# Side-chain replacements in a minibinder against tRNA-specific adenosine deaminase

The target was tRNA-specific adenosine deaminase from Eubacteriales.

Target sequence, possibly one domain of the protein: MKTRTPGSRPEGAAVIIRETAQDIQRDTQKDMQMAIQKNTQTEECRNTMPDCPMDPGSDALTQKQKGEETRRRKWEKRMEQKRLASMAEEEGNRQRREADEKFMKEAIRQAHRAGNLGDVPIGCVIVREGKIIARGYNRRNADKSVLSHAEITSIRKACKQMGDWRLEDCTMYVTLEPCPMCAGAIVQARIPRVVIGCMNPKAGCAGSVLDMLHETGFNHQVDTEIGILEEECSRLLKDFFRKLRK

Starting binder sequence: GDAALDAAMEAFYAEGRAIDTDDSEAVIEVLREADRYFDRYEDENGWTEELDRTKQEFMDDLERILLP

The predicted pose of the binder on its target:
């Protein structure tokens, strides 16, 4: 049996917050220098090659040979541009996937907090310009409120920080497919992109029961990425409900 | 962990109440009180990256100490 003296003074927490903030500021500045991208990777593309000139004069290029050489050079330039474009696309996809996994891990961290605080473990973060601007987790039991979903909390905090009801430059990361309430809030906030950990066959409205995020009748549609860290997001819910049945 | 974070958690508990760490409902309510404290602080003083990191670290350490 353990006992502890409970409670702390807010002043102690505030002092620690100030000191920690100064250390964090130094580290954050190093991370912001990753904005420049250069074409450095190559992927070969296969296309039909023009015929080689096969009848050259011994010491001079004919006008036919110059025309064929011009077509070969044009073809080679087009192939190199295509290769560079493919390399840039692959690098962009890789960078986006790495960022999506990074931020989904942060949403999972919020989901664990929900579970630790006695709620179904669903978490959310909202990111703008590569930085988390809001976090939320399921607080339905804690707040005794049907509205206290991870997405709603995150949207409210992000809007307050932005000073705007619009979140047009943001990406939301959520561990579980949004319900109808949250899908509607996402559309109303004009969030352009949502990354989903695992789907919710019984209540999800990003493709399971309904697809409110791609409803063409609305004045806003959402780009979605589904399945980022899916097994971890799903296991988190399964483990939580397993513990409740005991 | 960080000695400053440990000191803040001990100061958080210095209010003279005993918490039975085997009483899961009491532990959960303490964690909820800590979370609400940071939410009120953010509402009154504004959000910053430093406040966010401090809150996440403090809540993580409090959970580590109080939960099995």
């Amino acid at each position: 049996m353990k006992t502890r003296t409970p409670g702390s003074r807010p002043e102690g927490a505030a002092v620690i917050i100030r000191e920690t903030a100064q250390d964090i500021q130094r580290d954050t500045q190093k991370d912001m220098q990753m904005a420049i991208q250069k074409n450095t990777q190559t992927e070969e593309c296969r296309n039909t090659m023009p015929d080689c000139p096969m009848d050259p004069g011994s010491d001079a290029l004919t006008q036919k040979q110059k025309g064929e050489e011009t077509r070969r050079r044009k073809w080679e330039k087009r192939m190199e541009q295509k290769r560079l474009a493919s390399m840039a696309e692959e690098e962009g996809n890789r960078q986006r996937r790495e960022a999506d996994e990074k931020f989904m891990k942060e949403a999972i961290r919020q989901a664990h907090r929900a579970g630790n605080l006695g709620d179904v473990p669903i978490g959310c973060v909202i990111v703008r310009e590569g930085k988390i601007i809001a976090r939320g987790y399921n607080r339905r039991n804690a707040d005794k409120s049907v509205l206290s979903h991870a997405e709603i909390t995150s949207i409210r905090k992000a809007c307050k920080q932005m000073g705007d009801w619009r979140l047009e430059d943001c990406t939301m990361y959520v561990t579980l497919e949004p319900c109808p309430m949250c899908a509607g809030a996402i559309v109303q906030a004009r969030i352009p992109r949502v990354v989903i950990g695992c789907m919710n066959p019984k209540a999800g409205c990003a493709g399971s029961v309904l697809d409110m995020l791609h409803e063409t009748g609305f004045n806003h549609q959402v780009d979605t990425e589904i399945g980022i860290l899916e097994e971890e997001c799903s296991r988190l819910l399964k483990d939580f409900f397993r513990k409740l049945r005991k | 962990g960080d000695a400053a974070l440990d000191a803040a958690m001990e100061a958080f508990y210095a209010e003279g109440r005993a918490i039975d760490t085997d009483d899961s409902e009491a532990v959960i309510e303490v964690l909820r009180e800590a979370d609400r404290y940071f939410d009120r602080y953010e509402d009154e003083n504004g959000w910053t990256e430093e406040l966010d990191r401090t809150k996440q670290e403090f809540m993580d350490d409090l959970e580590r100490i109080l939960l099995p």

All structures were computed, and every effect on binding was judged from the predicted interface rather than measured.

## Glu63Tyr

Glu63, in the binder's third helix, formed a salt bridge with target Arg113 and lay against target Asn116, to which it hydrogen-bonded. Tyrosine here was predicted to impair binding severely, so the starting design remained the template, the best design so far and the basis for the next variant.

Tyr63 touched both target residues but made neither polar bond. The binder shifted, and its Arg32 came away from target Leu117. Losing the charge opposite Arg113 probably mattered, and the bulky ring may have added to the cost.

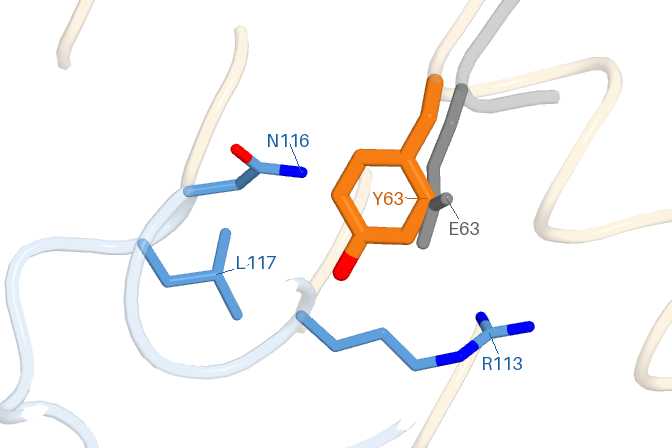
Glu63Tyr near target Arg113, Asn116 and Leu117, with the old binder laid onto the new pose, the old side chain gray, the new one orange and target residues blue. In every panel, a dashed line is a polar contact in that particular model; the text follows the consensus of the predictions, so the two can differ.

## Ala11Leu

Ala11, in the binder's first helix, had no steady contact with the target. The leucine variant came out level with the template in the prediction and was not kept.

Leu11 found no partner either. The binder shifted and its Arg36 gained a hydrogen bond to the backbone of target Ala142, without evident benefit.

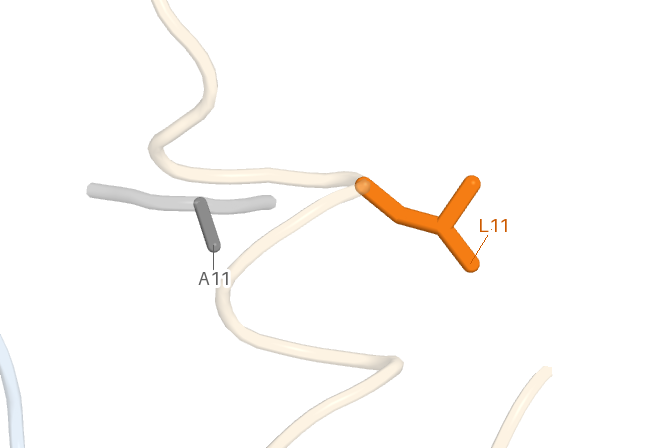
Ala11Leu, with the old binder laid onto the new pose and no target residue close enough to draw.

## Ala4Glu

Binder Ala4, near the start of the first helix, also lacked a steady target contact. Glutamate was predicted to improve binding, and this variant became the template.

Glu4 did not engage the target, although the pose shifted and binder Asp35 stopped packing against target Tyr137. These contacts did not explain the gain. An acidic residue near a helix's amino end can stabilize it, which may have helped.

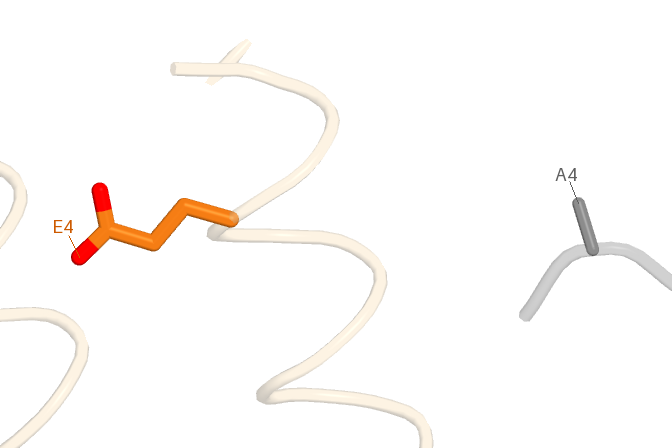
Ala4Glu, with the old binder laid onto the new pose and no target residue within drawing range.

## Asp6Glu

Asp6 sat in the binder's first helix without a regular partner on the target. Lengthening it to glutamate left predicted binding about the same, and the template stood. The pose moved, but Glu6 kept the same charge and likewise stayed out of the interface.

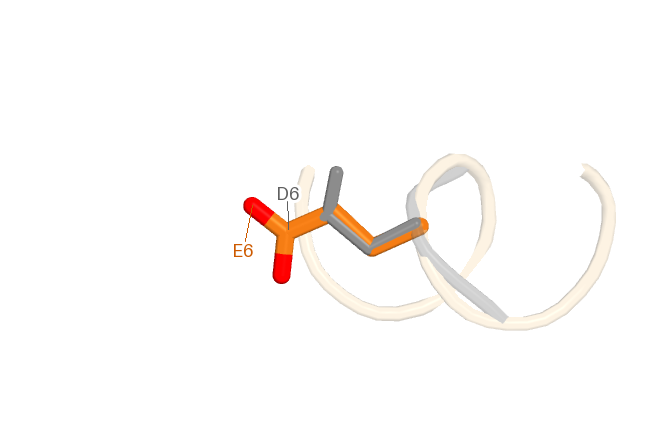
Asp6Glu, with no target residue near enough to show.

## Met9Gln

Binder Met9, another first-helix residue with no lasting target contact, was replaced by glutamine. The variant came out neither ahead nor behind in the prediction and was set aside. Gln9 made no steady contact either, which may be why the added polarity mattered little.

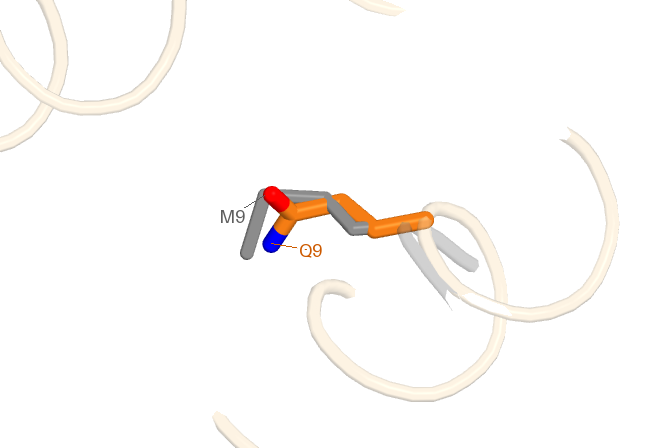
Met9Gln, with no target residue close enough to draw.

## Asp52Trp

Asp52, in the binder's third helix, rested against target Arg135 and formed a salt bridge with it. Tryptophan came out far behind in the prediction, so aspartate stayed.

Trp52 still touched Arg135 but could not pair with its charge. Binder Gln56 lost its contacts with target Gln110 and Arg135, and binder Ile28 left target Leu117, while binder Asp35 regained its packing against target Tyr137. The large ring probably both removed a useful charge pair and disturbed its neighbours.

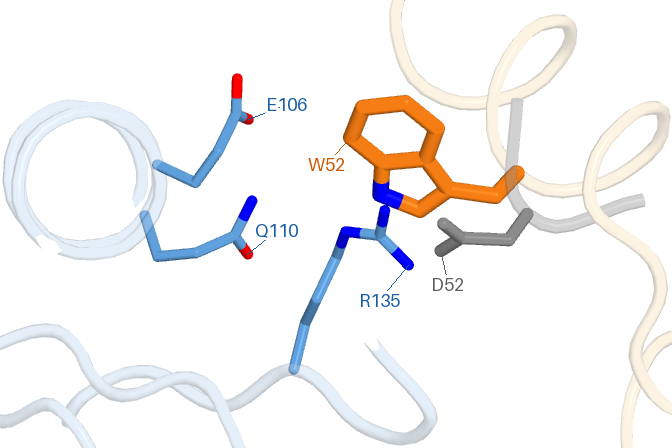
Asp52Trp beside target Glu106, Gln110 and Arg135.

## Trp47Phe

Trp47, in the loop between the binder's second and third helices, lay against target Ile133 and Gln161. Phenylalanine made no appreciable difference to predicted binding and was not adopted.

Phe47 kept both contacts, reached target Ile132 and added a backbone hydrogen bond with Gln161. Binder Asp35 and Asp43 also settled against target Tyr137 and Lys160, respectively. The smaller aromatic ring seemed sufficient for this patch.

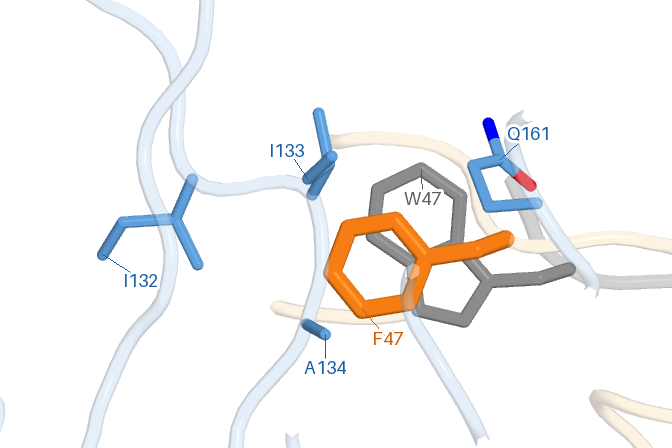
Trp47Phe with target Ile132, Ile133, Ala134 and Gln161.

## Asp35Leu

From the binder's second helix, Asp35 touched target Leu117, hydrogen-bonded to target Tyr137 and formed a salt bridge with target Arg139. Leucine was predicted to impair binding greatly, and the template was unchanged.

The variant could not be placed reliably on the target, so its contacts were unknown. Leucine resembles aspartate in shape but can make neither polar bond, a likely reason for the drop.

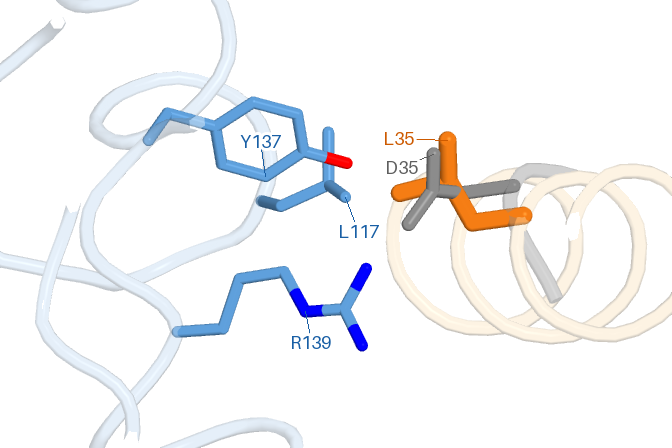
Asp35Leu laid onto the template's pose, with target Leu117, Tyr137 and Arg139.

## Asp35Phe

The same binder aspartate, with its links to target Leu117, Tyr137 and Arg139, was next replaced by phenylalanine. This variant fell far behind in the prediction and was dropped.

Again, no dependable binding arrangement emerged. An aromatic ring can stack against tyrosine or arginine, but here it apparently could not substitute for the carboxylate.

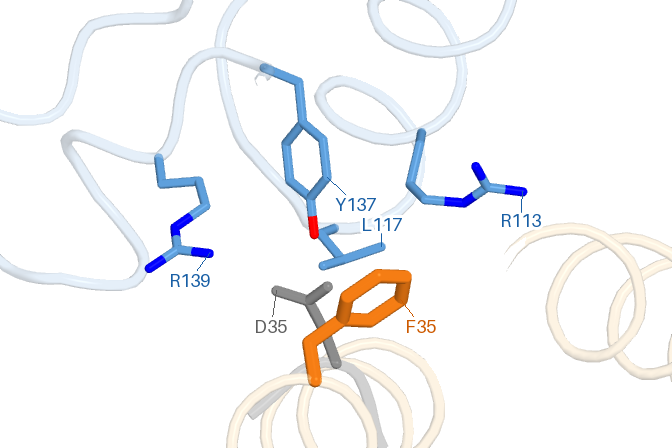
Asp35Phe laid onto the template's pose, with target Arg113, Leu117, Tyr137 and Arg139.

## Leu67Ile

Leu67, in the binder's tail, leaned on target Asn116. With isoleucine, predicted binding was essentially unchanged, and the template kept leucine. Ile67 made the same contact, suggesting that the position of the side-chain branch was unimportant.

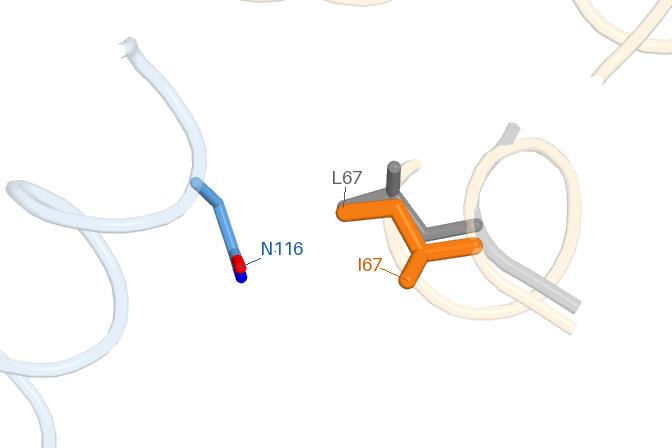
Leu67Ile next to target Asn116.

## Glu63Val

Valine replaced binder Glu63, the salt-bridge partner of target Arg113 and hydrogen-bond partner of target Asn116. The replacement was predicted to impair binding and was not carried forward.

Val63 only grazed Asn116. Binder Trp47 reached target Ile132, but binder Arg32, Asp39 and Met59 lost interactions with target Leu117, Arg139 and Arg113, respectively. Since both a small and a large uncharged residue did worse, glutamate's charge and hydrogen bonding were probably what suited this site.

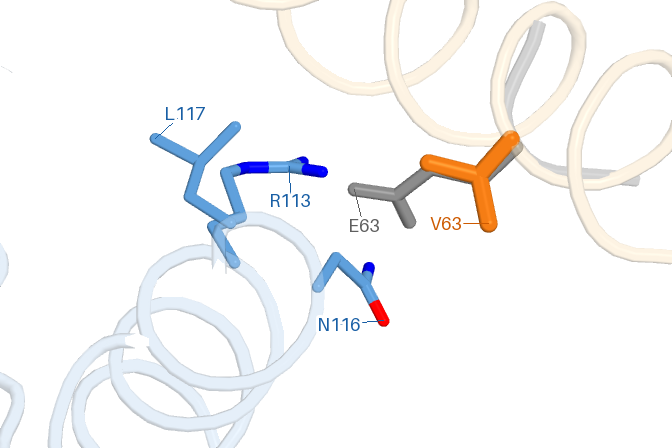
Glu63Val near target Arg113, Asn116 and Leu117.

## Asp2Ser

Asp2, at the beginning of the binder's first helix, made no consistent contact with the target. Serine came out about even in the prediction and was not retained. Ser2 also stayed clear of the interface, and both residues generally suit the start of a helix.

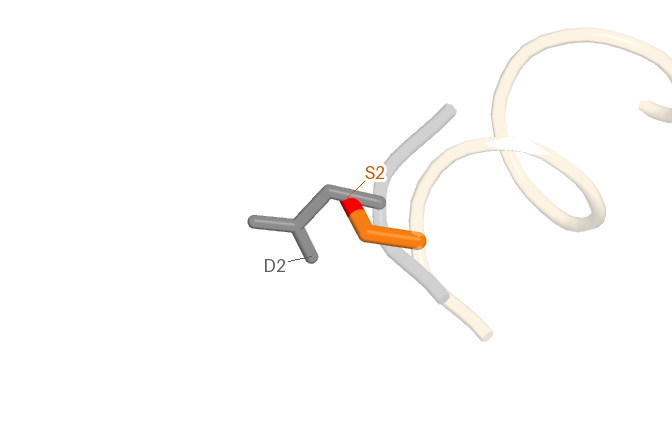
Asp2Ser, with no target residue within drawing range.

## Asp35Gln

Glutamine was placed at binder position 35, where aspartate contacted target Leu117, Tyr137 and Arg139. The variant came out behind in the prediction, and Asp35 remained.

Gln35 lay against Leu117 and Tyr137 and preserved the hydrogen bond to the tyrosine, but not the salt bridge. Binder Arg36 paired with target Asp143, and binder Gln56 added a backbone hydrogen bond with target Arg113. Meanwhile, binder Arg32 left Leu117, and binder Glu63 no longer packed against target Asn116. Glutamine cost less than leucine or phenylalanine, suggesting that hydrogen bonding supplied part of what this site needed and negative charge supplied more.

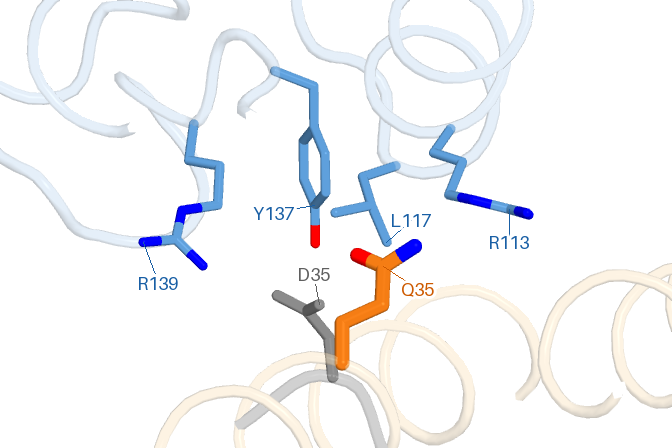
Asp35Gln among target Arg113, Leu117, Tyr137 and Arg139.

## Met59Tyr

Met59, in the binder's third helix, lay against target Arg113. Replacing it with tyrosine was predicted to impair binding, so methionine stayed.

Tyr59 still touched Arg113, and binder Trp47 gained contact with target Ile132. However, binder Glu63 lost its packing against target Asn116, and binder Arg32 its hydrogen bond to the backbone of target Leu117. The rigid ring may have fitted less easily than flexible methionine.

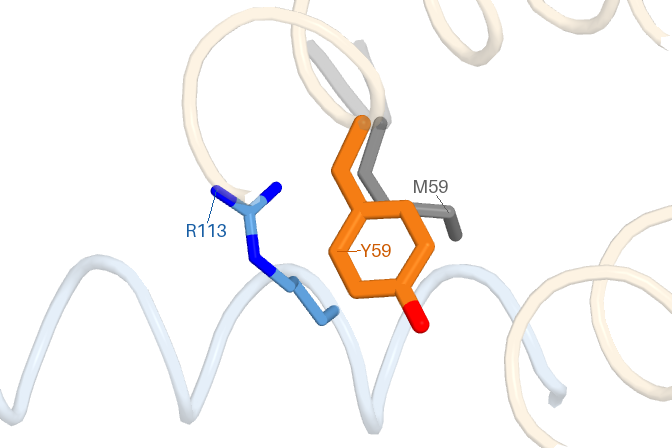
Met59Tyr beside target Arg113.

## Met59Pro

Binder Met59, the neighbour of target Arg113, was then changed to proline. The prediction put this variant far behind the template, which was retained.

No trustworthy placement on the target was found. Proline lacks the backbone amide hydrogen that a helix uses, so it probably distorted the segment carrying binder Gln56, Asp60 and Glu63.

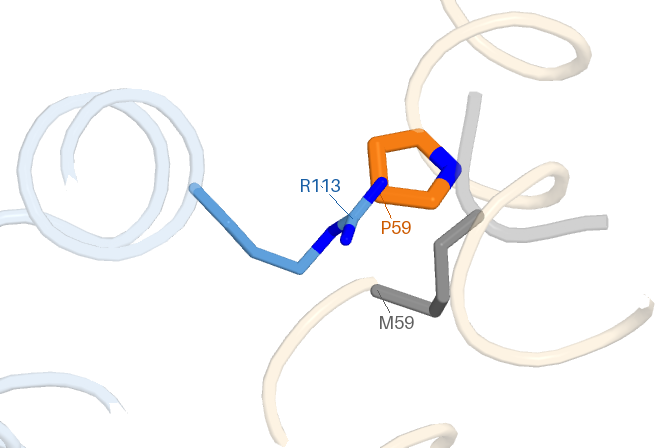
Met59Pro laid onto the template's pose, with target Arg113.

## Ile28Val

Ile28, in the binder's second helix, rested on target Leu117. Shortening it to valine had little effect on predicted binding, and the template stayed as it was.

Val28 still reached Leu117. Binder Arg32 traded its contacts with that leucine for a hydrogen bond to the backbone of target Ala142. Binder Trp47 and Glu49 gained packing against target Ile132 and Lys131, while binder Met59 left target Arg113. These changes may have balanced out.

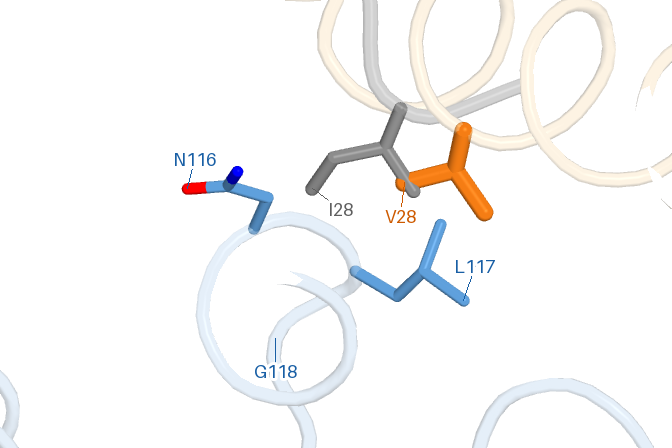
Ile28Val with target Asn116, Leu117 and Gly118.

## Ile28Lys

Lysine next took the place of binder Ile28 against target Leu117. It came out ahead in the prediction and joined Glu4 in the template.

Lys28 maintained the Leu117 contact, probably through the hydrocarbon part of its side chain. Binder Asp35 regained packing against target Tyr137, and binder Gln56 added a backbone hydrogen bond with target Arg113. On the other hand, target Arg139 lost its salt bridge with binder Asp39 and now lay near the like-charged binder Arg36. Binder Arg32 lost its hydrogen bond to Leu117, and binder Met59 its contact with Arg113. This mixture did not clearly explain the gain.

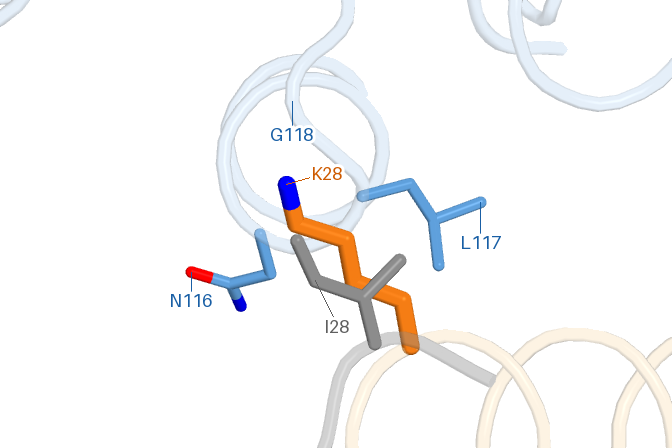
Ile28Lys with target Asn116, Leu117 and Gly118.

## Lys28Asn

Binder Lys28, lying against target Leu117, was replaced by asparagine. This was predicted to impair binding, so lysine was kept.

Asn28 still touched Leu117, but binder Arg32 no longer did, while binder Asp43 gained packing against target Lys160. A short polar side chain may have covered the leucine less well, although hydrophobicity alone would not explain lysine's advantage over isoleucine.

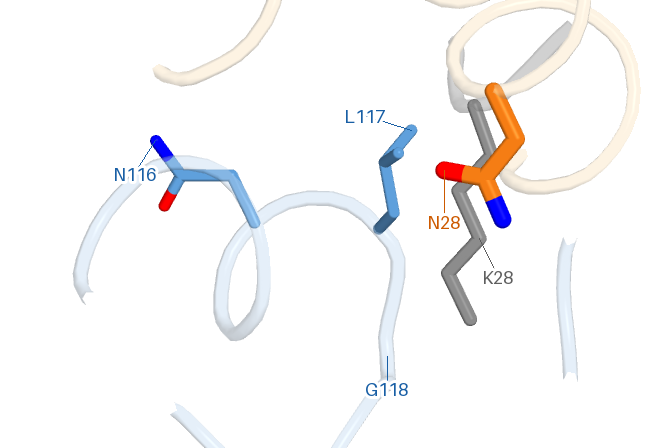
Lys28Asn with target Asn116, Leu117 and Gly118.

## Ala4Glu/Ile28Lys

The best design overall carried Ala4Glu/Ile28Lys. It came out ahead of the starting design in the prediction, with a confidently modelled interface.

Final binder sequence: GDAELDAAMEAFYAEGRAIDTDDSEAVKEVLREADRYFDRYEDENGWTEELDRTKQEFMDDLERILLP

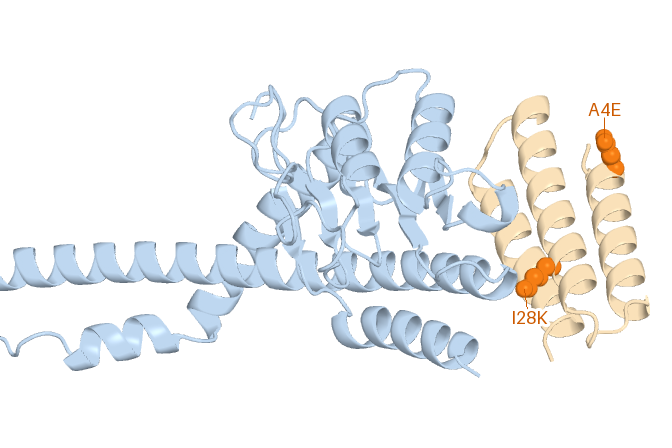
The final complex, with the target pale blue, the binder pale orange and the Ala4Glu/Ile28Lys side chains as orange spheres.

## What the predictions favored

The predictions favored acidic side chains on the binder's second and third helices, facing the target's arginines and lysines. The clearest cases were binder Asp35 with target Tyr137 and Arg139, binder Asp52 with target Arg135, and binder Glu63 with target Arg113 and Asn116. Binder Asp39, Asp43, Glu49 and Asp60 also formed salt bridges, and binder Gln56 hydrogen-bonded to target Gln110 and Arg113, but these positions were not varied.

Elsewhere on the binder, position 47 accepted either tryptophan or phenylalanine, and position 67 either leucine or isoleucine. Lysine did best at position 28, against target Leu117. The first helix tolerated every replacement tried, and Glu4 was favored without a steady target contact.

The predictions argued against uncharged replacements at binder positions 35, 52 and 63, especially aromatic rings or leucine at 35. They also disfavored asparagine in place of Lys28, and tyrosine or, more strongly, proline in place of Met59.